# Fitting a minibinder to a bacterial HotDog domain

An exposed β-strand edge poses a chemical problem: its backbone amides and carbonyls need precisely aligned partners, while the nonpolar side chains beside it need covering. On this bacterial HotDog ACOT-type domain-containing protein, a 75-residue minibinder paired its second strand with such an edge and laid two helices over the neighboring surface.

Target sequence: MTSTTAPDEAPHLAPTIRTIAMPADTNPAGDIFGGWLLAQMDFAAGAAAARRAKGRCATVAIDAMQFLKPVYVGDEVSLYAEVVHVGRTSMKISVEAWRRSRENEETEQVTRGTFTFVAIDAQRRPRSID

Starting binder: DDDDDIDFEVSDDEIIVESDDLDDLIKNIVLALQYLNSPDFQGKFKLRVKIPKGGIDSEEFQRLLMKEYREIFFQ

All structures and effects on binding were computed predictions, with nothing measured. Each trial mutated the template, meaning the best design up to that point.

## Trial 1: R70→L

Binder R70, in helix 2, had no stable contact with the target. Predicted affinity was about the same with leucine, and the template stayed. L70 found no partner either, which probably explained the indifference to losing a charge.

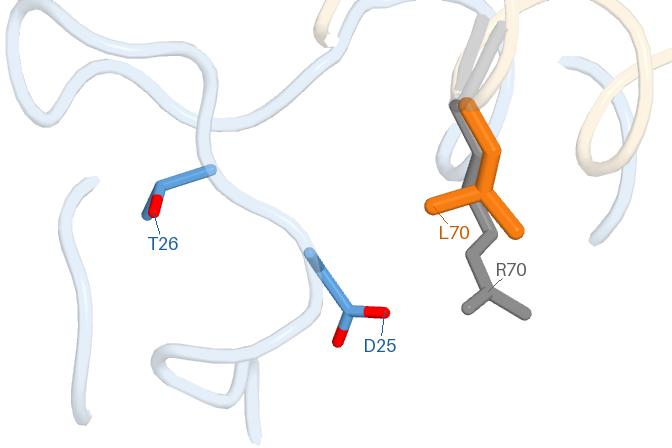
R70→L near target D25 and T26, with the old side chain gray, the new one orange and target residues blue. Only one of the repeated predictions is pictured each time, with dashes for its possible hydrogen bonds; some don't hold up in repeat predictions, and the text doesn't count them.

## Trial 2: L33→Y/N37→H/I51→Y

In binder helix 1, L33 packed against target G34, L38 and F67, and N37 grazed I32, F33, G34 and F67. In strand 2, I51 covered target T59 and V60. The calculation strongly disfavored the combination. Y33 lost target L38, H37 brushed F67, K69 and P70, and Y51 spread onto A61 and I62. Crowding by the larger rings was plausible, but no single mutation could be blamed.

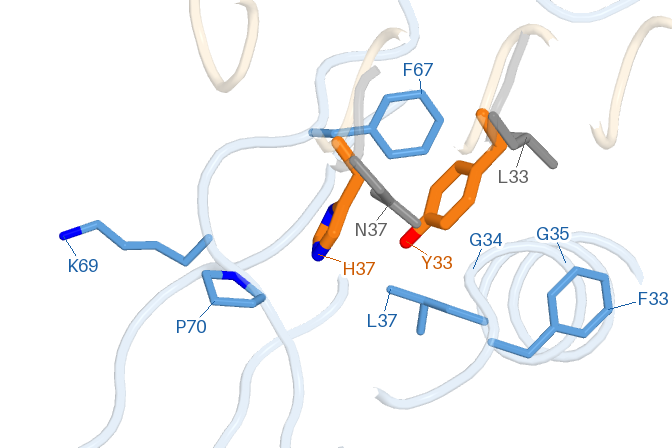
L33→Y/N37→H beside target G34, F67, K69 and P70.

## Trial 3: K46→E/L47→A/I51→V

All three lay in binder strand 2: K46 rested on target A64 and Q66, L47 paired with the backbone of A64 and M65, and I51 touched T59 and V60. Predicted affinity was much lower. E46 made only glancing contact, A47 lost the hydrogen bond to target A64, and V51 lost T59. Binder G43 also unpaired from target F67, suggesting that the strand had loosened.

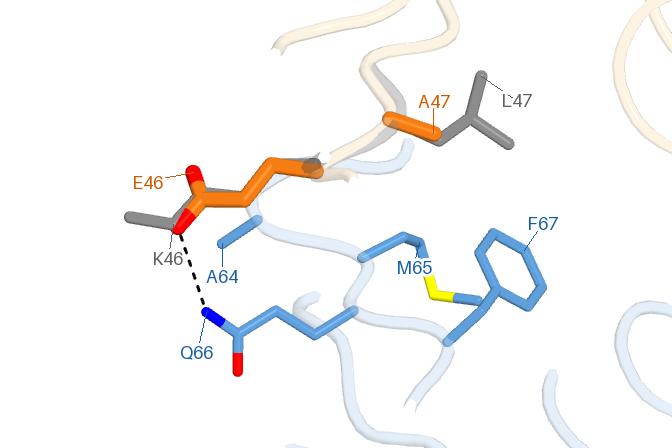
K46→E/L47→A along target A64, M65, Q66 and F67.

## Trial 4: R48→P/I56→L/E59→A

Binder R48, in strand 2, formed a salt bridge with target D63. Loop residue I56 paired with the target backbone at T59, and E59 in helix 2 leaned on target F43. This set was expected to hurt badly. L56 and A59 kept those contacts, but the salt bridge vanished, as did the hydrogen bond from binder L47 to target A64. Proline, which has no amide hydrogen and distorts strands, was the likeliest cause, though it was not tested alone.

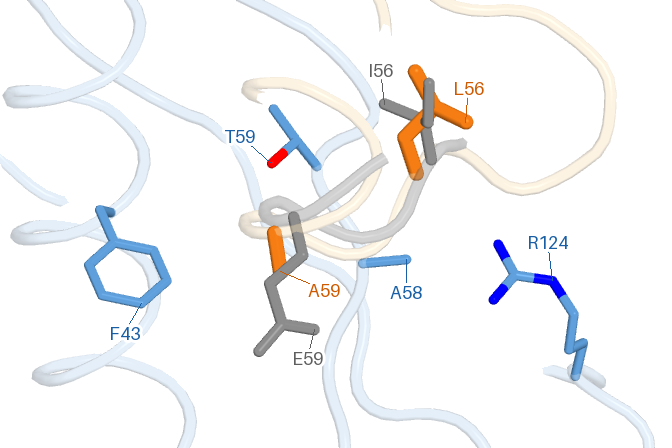
I56→L/E59→A near target F43, T59 and R124.

## Trial 5: Y69→W/R70→G/F74→L

Near the binder's C-terminus, Y69 packed on target F33, while R70 and F74 had no lasting partners. The calculation showed no real preference. W69 still covered target F33 and the other two stayed free, so either aromatic ring seemed adequate at 69.

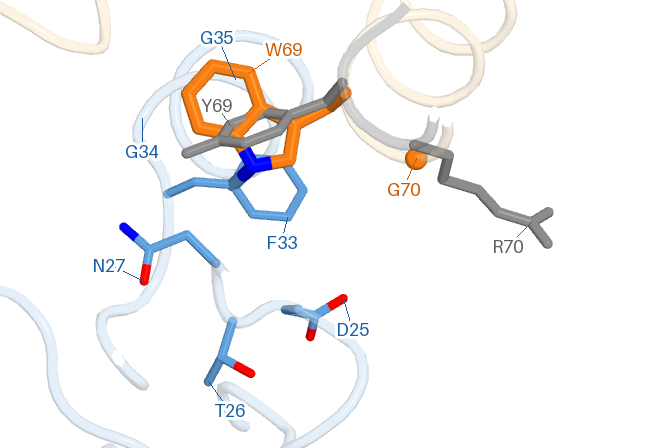
Y69→W/R70→G near target T26, N27 and F33.

## Trial 6: L47→I/I51→H/F74→L

Binder L47 paired with target A64 and M65, I51 packed on T59 and V60, and F74 was unengaged. These mutations were expected to reduce affinity sharply. I47 now paired with target I62, H51 left the interface, and L74 reached target P28. The strand had apparently slipped out of register, perhaps because polar histidine suited the nonpolar site at 51 poorly.

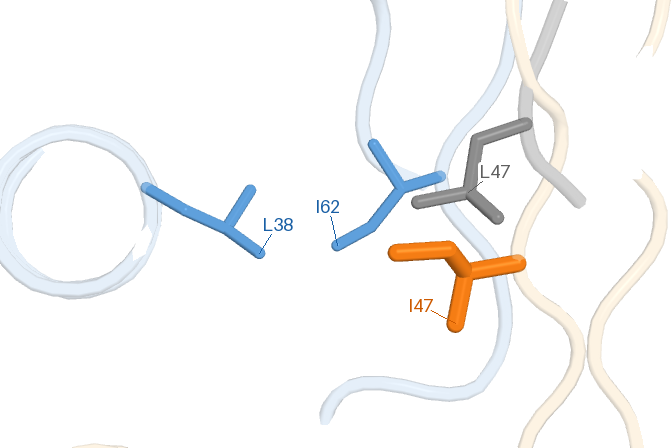
L47→I near target L38 and I62, with the old binder superimposed on the new pose.

## Trial 7: F61→L

Binder F61, in helix 2, lay against target D42 and I62. Leucine left predicted affinity essentially unchanged. It kept D42 but fell short of I62, suggesting that a smaller hydrophobe sufficed.

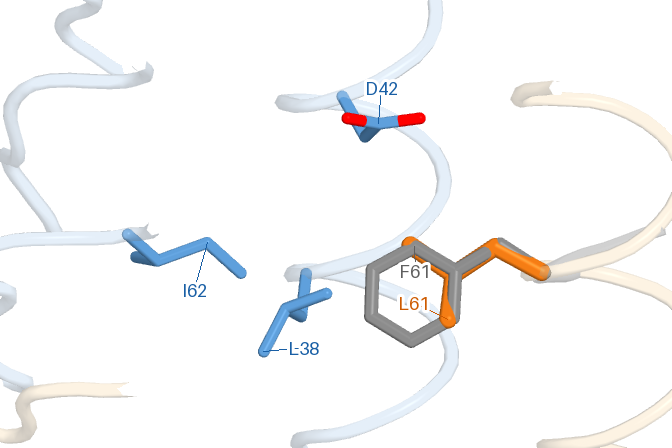
F61→L beside target L38, D42 and I62.

## Trial 8: Q62→K

Binder Q62, in helix 2, packed on target A39 and F43. Lysine was expected neither to help nor to hurt. It touched the same residues, probably through its methylene groups, and formed no salt bridge.

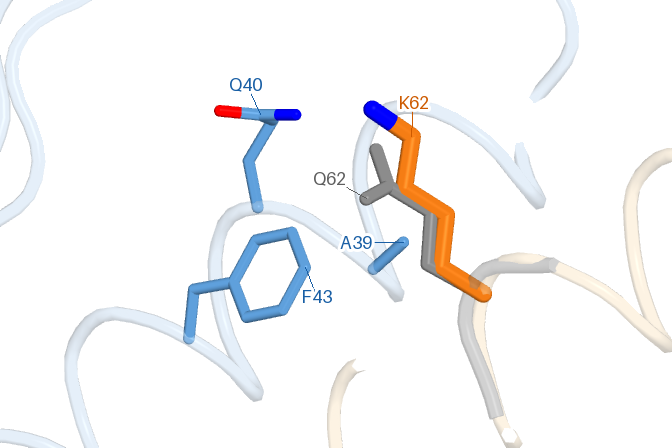
Q62→K beside target A39, Q40 and F43.

## Trial 9: V49→A/L65→Y/M66→E

Binder V49, in strand 2, paired with and packed on target I62. In helix 2, L65 touched target L38, and M66 touched W36. Predicted affinity was far lower, so the starting design remained the template. A49 kept its contacts and Y65 moved onto target F33, G35 and W36, but E66 disengaged, and both binder helices lost packing elsewhere. A bulky ring and a carboxylate may have fitted this nonpolar patch poorly, although their effects were not separated.

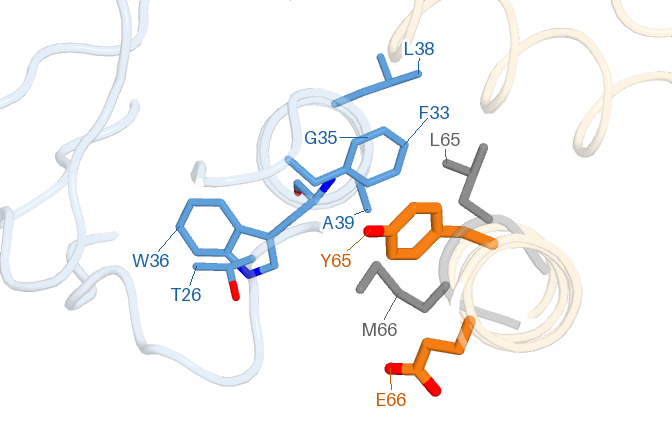
L65→Y/M66→E near target F33, G35, W36 and L38.

## Trial 10: L33→A

Binder L33 reached from helix 1 to target G34, L38 and F67. Alanine was favored by the calculation, and this design became the template. A33 touched only target G34. Since glycine has no side chain, a methyl group may have let the helix settle more comfortably against it, a reading consistent with the poor showing of the set containing Y33. Binder Y69 also gained a hydrogen bond to the backbone of target N27, but that had appeared in neutral and disfavored trials too.

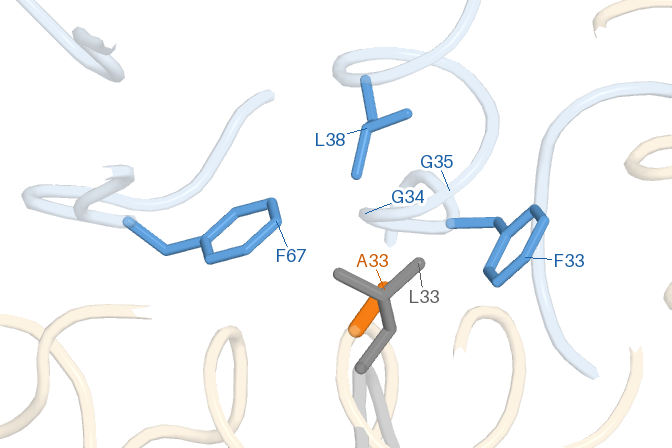
L33→A facing target G34, L38 and F67.

## Trial 11: V49→I

Binder V49 met target I62 through both backbone and side chain. Predicted affinity hardly moved with isoleucine. Both interactions survived, as seemed reasonable for another β-branched, strand-friendly residue.

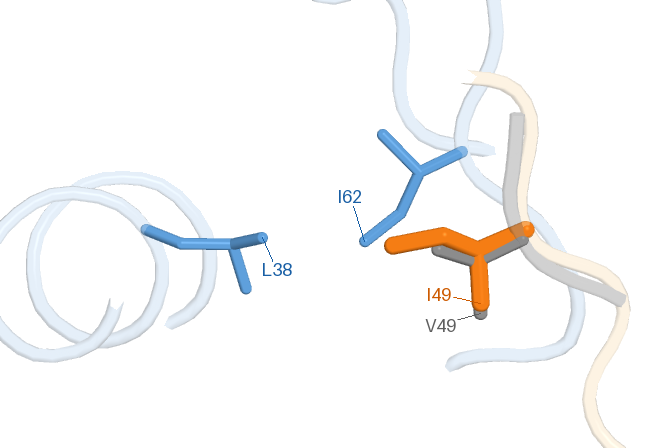
V49→I next to target L38 and I62.

## Trial 12: F61→Y

In this template, binder F61 sat among target L38, D42 and I62. Tyrosine was expected to reduce affinity greatly. It touched the same residues, so the contacts did not explain the drop. Given that leucine had been tolerated, the added hydroxyl may have been buried without a hydrogen-bond partner.

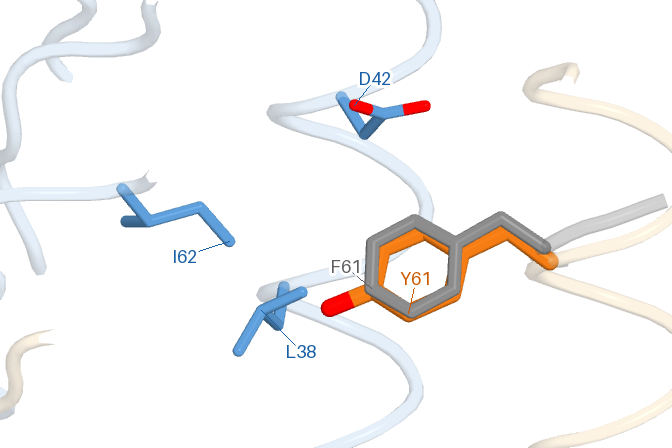
F61→Y among target L38, D42 and I62.

## Trial 13: L36→F

Binder L36, in helix 1, packed against target F67. Predicted affinity was lower with phenylalanine. F36 still met F67, and no lost contact accounted for the result, though the rigid ring may have fitted less easily than leucine.

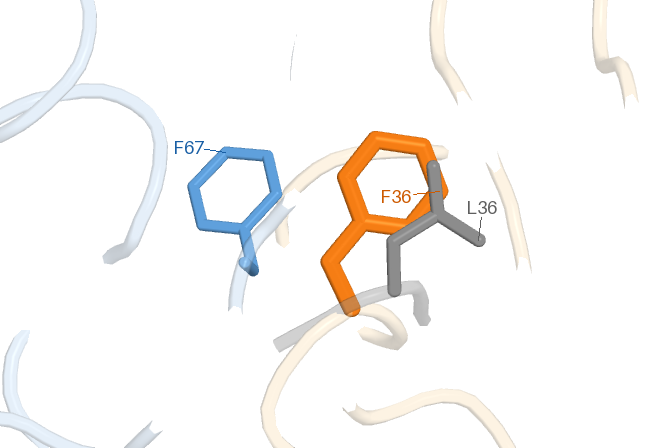
L36→F against target F67.

## Trial 14: Q62→E

Here binder Q62 touched target A39. The calculation was indifferent to glutamate. E62 packed on target A39 and F43, as lysine had, so the sign of the charge seemed unimportant.

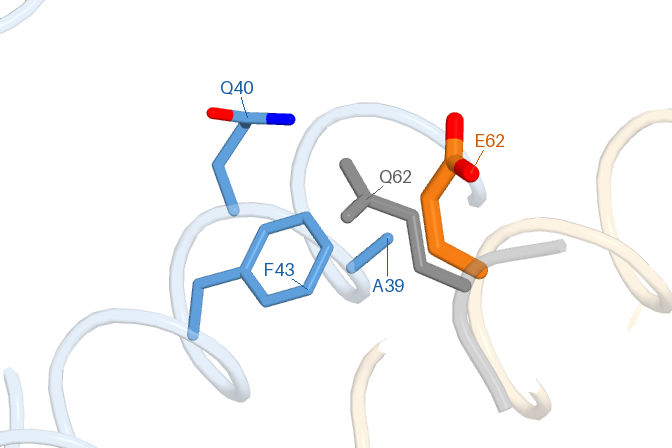
Q62→E near target A39, Q40 and F43.

## Trial 15: Q42→R/R48→K/L65→I

Binder Q42, in the loop before strand 2, rested on target K69 and P70. R48 packed on and salt-bridged target D63, and L65 touched A39. Together the mutations were expected to enhance affinity, and all three joined A33 in the template. R42 extended its packing to target L68, K48 kept the salt bridge, and I65 shifted onto F33 and G35. Better coverage of nonpolar surface was a possible reason, but the credit belonged to the set.

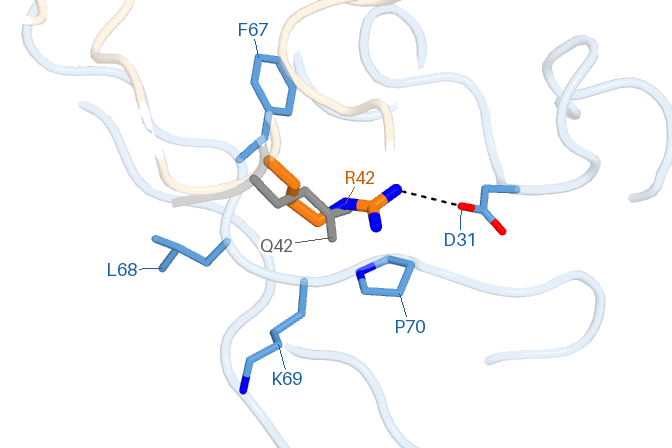
Q42→R beside target L68, K69 and P70.

## Trial 16: Q62→H

Binder Q62 still leaned on target A39. Histidine made no appreciable difference to predicted affinity. It also reached target F43, reinforcing the impression of a permissive rim position.

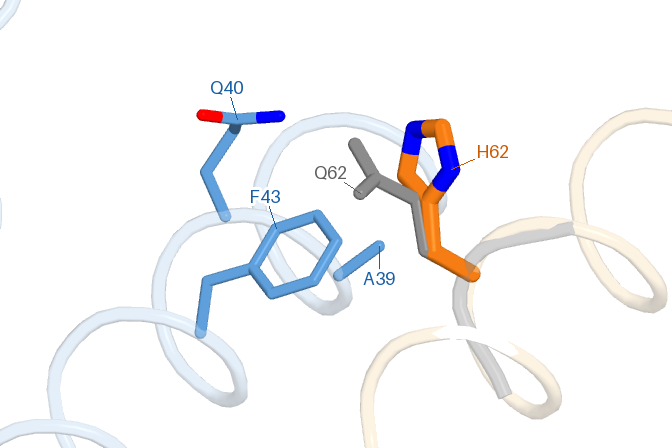
Q62→H next to target A39, Q40 and F43.

## Trial 17: F61→L

Binder F61 contacted target L38, D42 and I62 in the updated template. With leucine, predicted affinity held about level. L61 retained only D42, implying that the ring's extra reach contributed little.

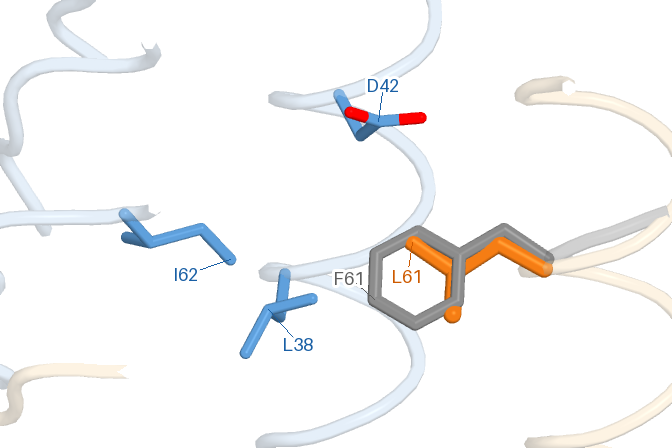
F61→L near target L38, D42 and I62.

## Trial 18: I51→F

Binder I51 packed on target T59 and V60 and paired with the V60 backbone. Phenylalanine was neither favored nor disfavored, and the template stayed. F51 added packing on target A61 and I62, while binder G55 lost its hydrogen bond to target R124, so the changes may have offset each other. Ring size at 51 alone therefore seemed unlikely to explain trial 2.

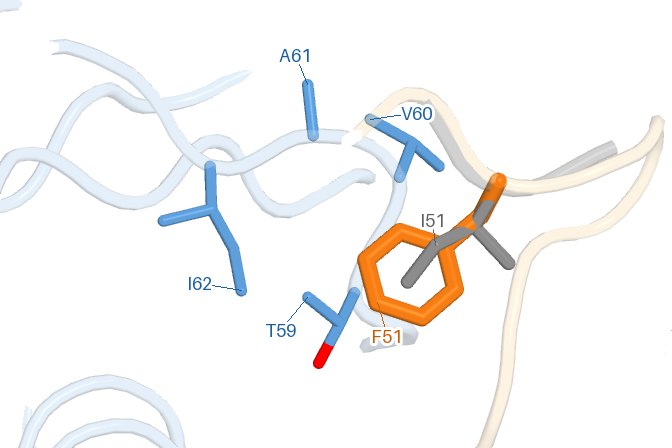
I51→F over target T59, V60, A61 and I62.

## The resulting design

The best design came from trial 15 and carried L33→A/Q42→R/R48→K/L65→I. Its interface was modelled with confidence, and its predicted affinity was higher than that of the starting binder.

Final binder: DDDDDIDFEVSDDEIIVESDDLDDLIKNIVLAAQYLNSPDFRGKFKLKVKIPKGGIDSEEFQRLIMKEYREIFFQ

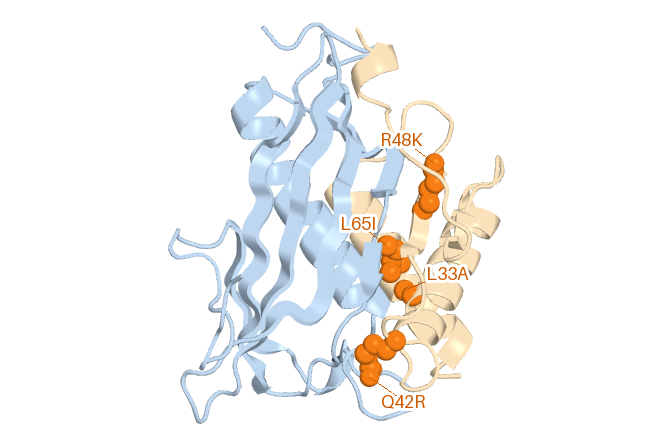
The final complex, with the target pale blue, the binder pale orange and side chains that differ from the start as orange spheres.

## What this target wants from a binder

The predictions favored an intact backbone pairing, running through binder 43, 47, 49, 51 and 56 along target T59 to F67. That went with V or I at binder 49, I or F at 51, and a positive side chain at 48 facing target D63. Binder D57 added salt bridges to target R56 and R124, though it was never varied.

On the helices, the calculation preferred small alanine at binder 33 opposite target G34, leucine at 36 against F67, and F or L at 61. Binder I65, M66 and an aromatic at 69 covered the patch around target F33, with I65 favored as part of a set alongside R42 and K48. Binder 62 accepted varied polar side chains, and 70 mattered little.

The clearest predicted liabilities were tyrosine at binder 61 and, less severely, phenylalanine at 36. Proline or shortened side chains in strand 2, histidine at 51, tyrosine at 33 or 65, and glutamate at 66 were also suspect, but appeared only in disfavored combinations. Extra contacts alone did not reliably raise predicted affinity.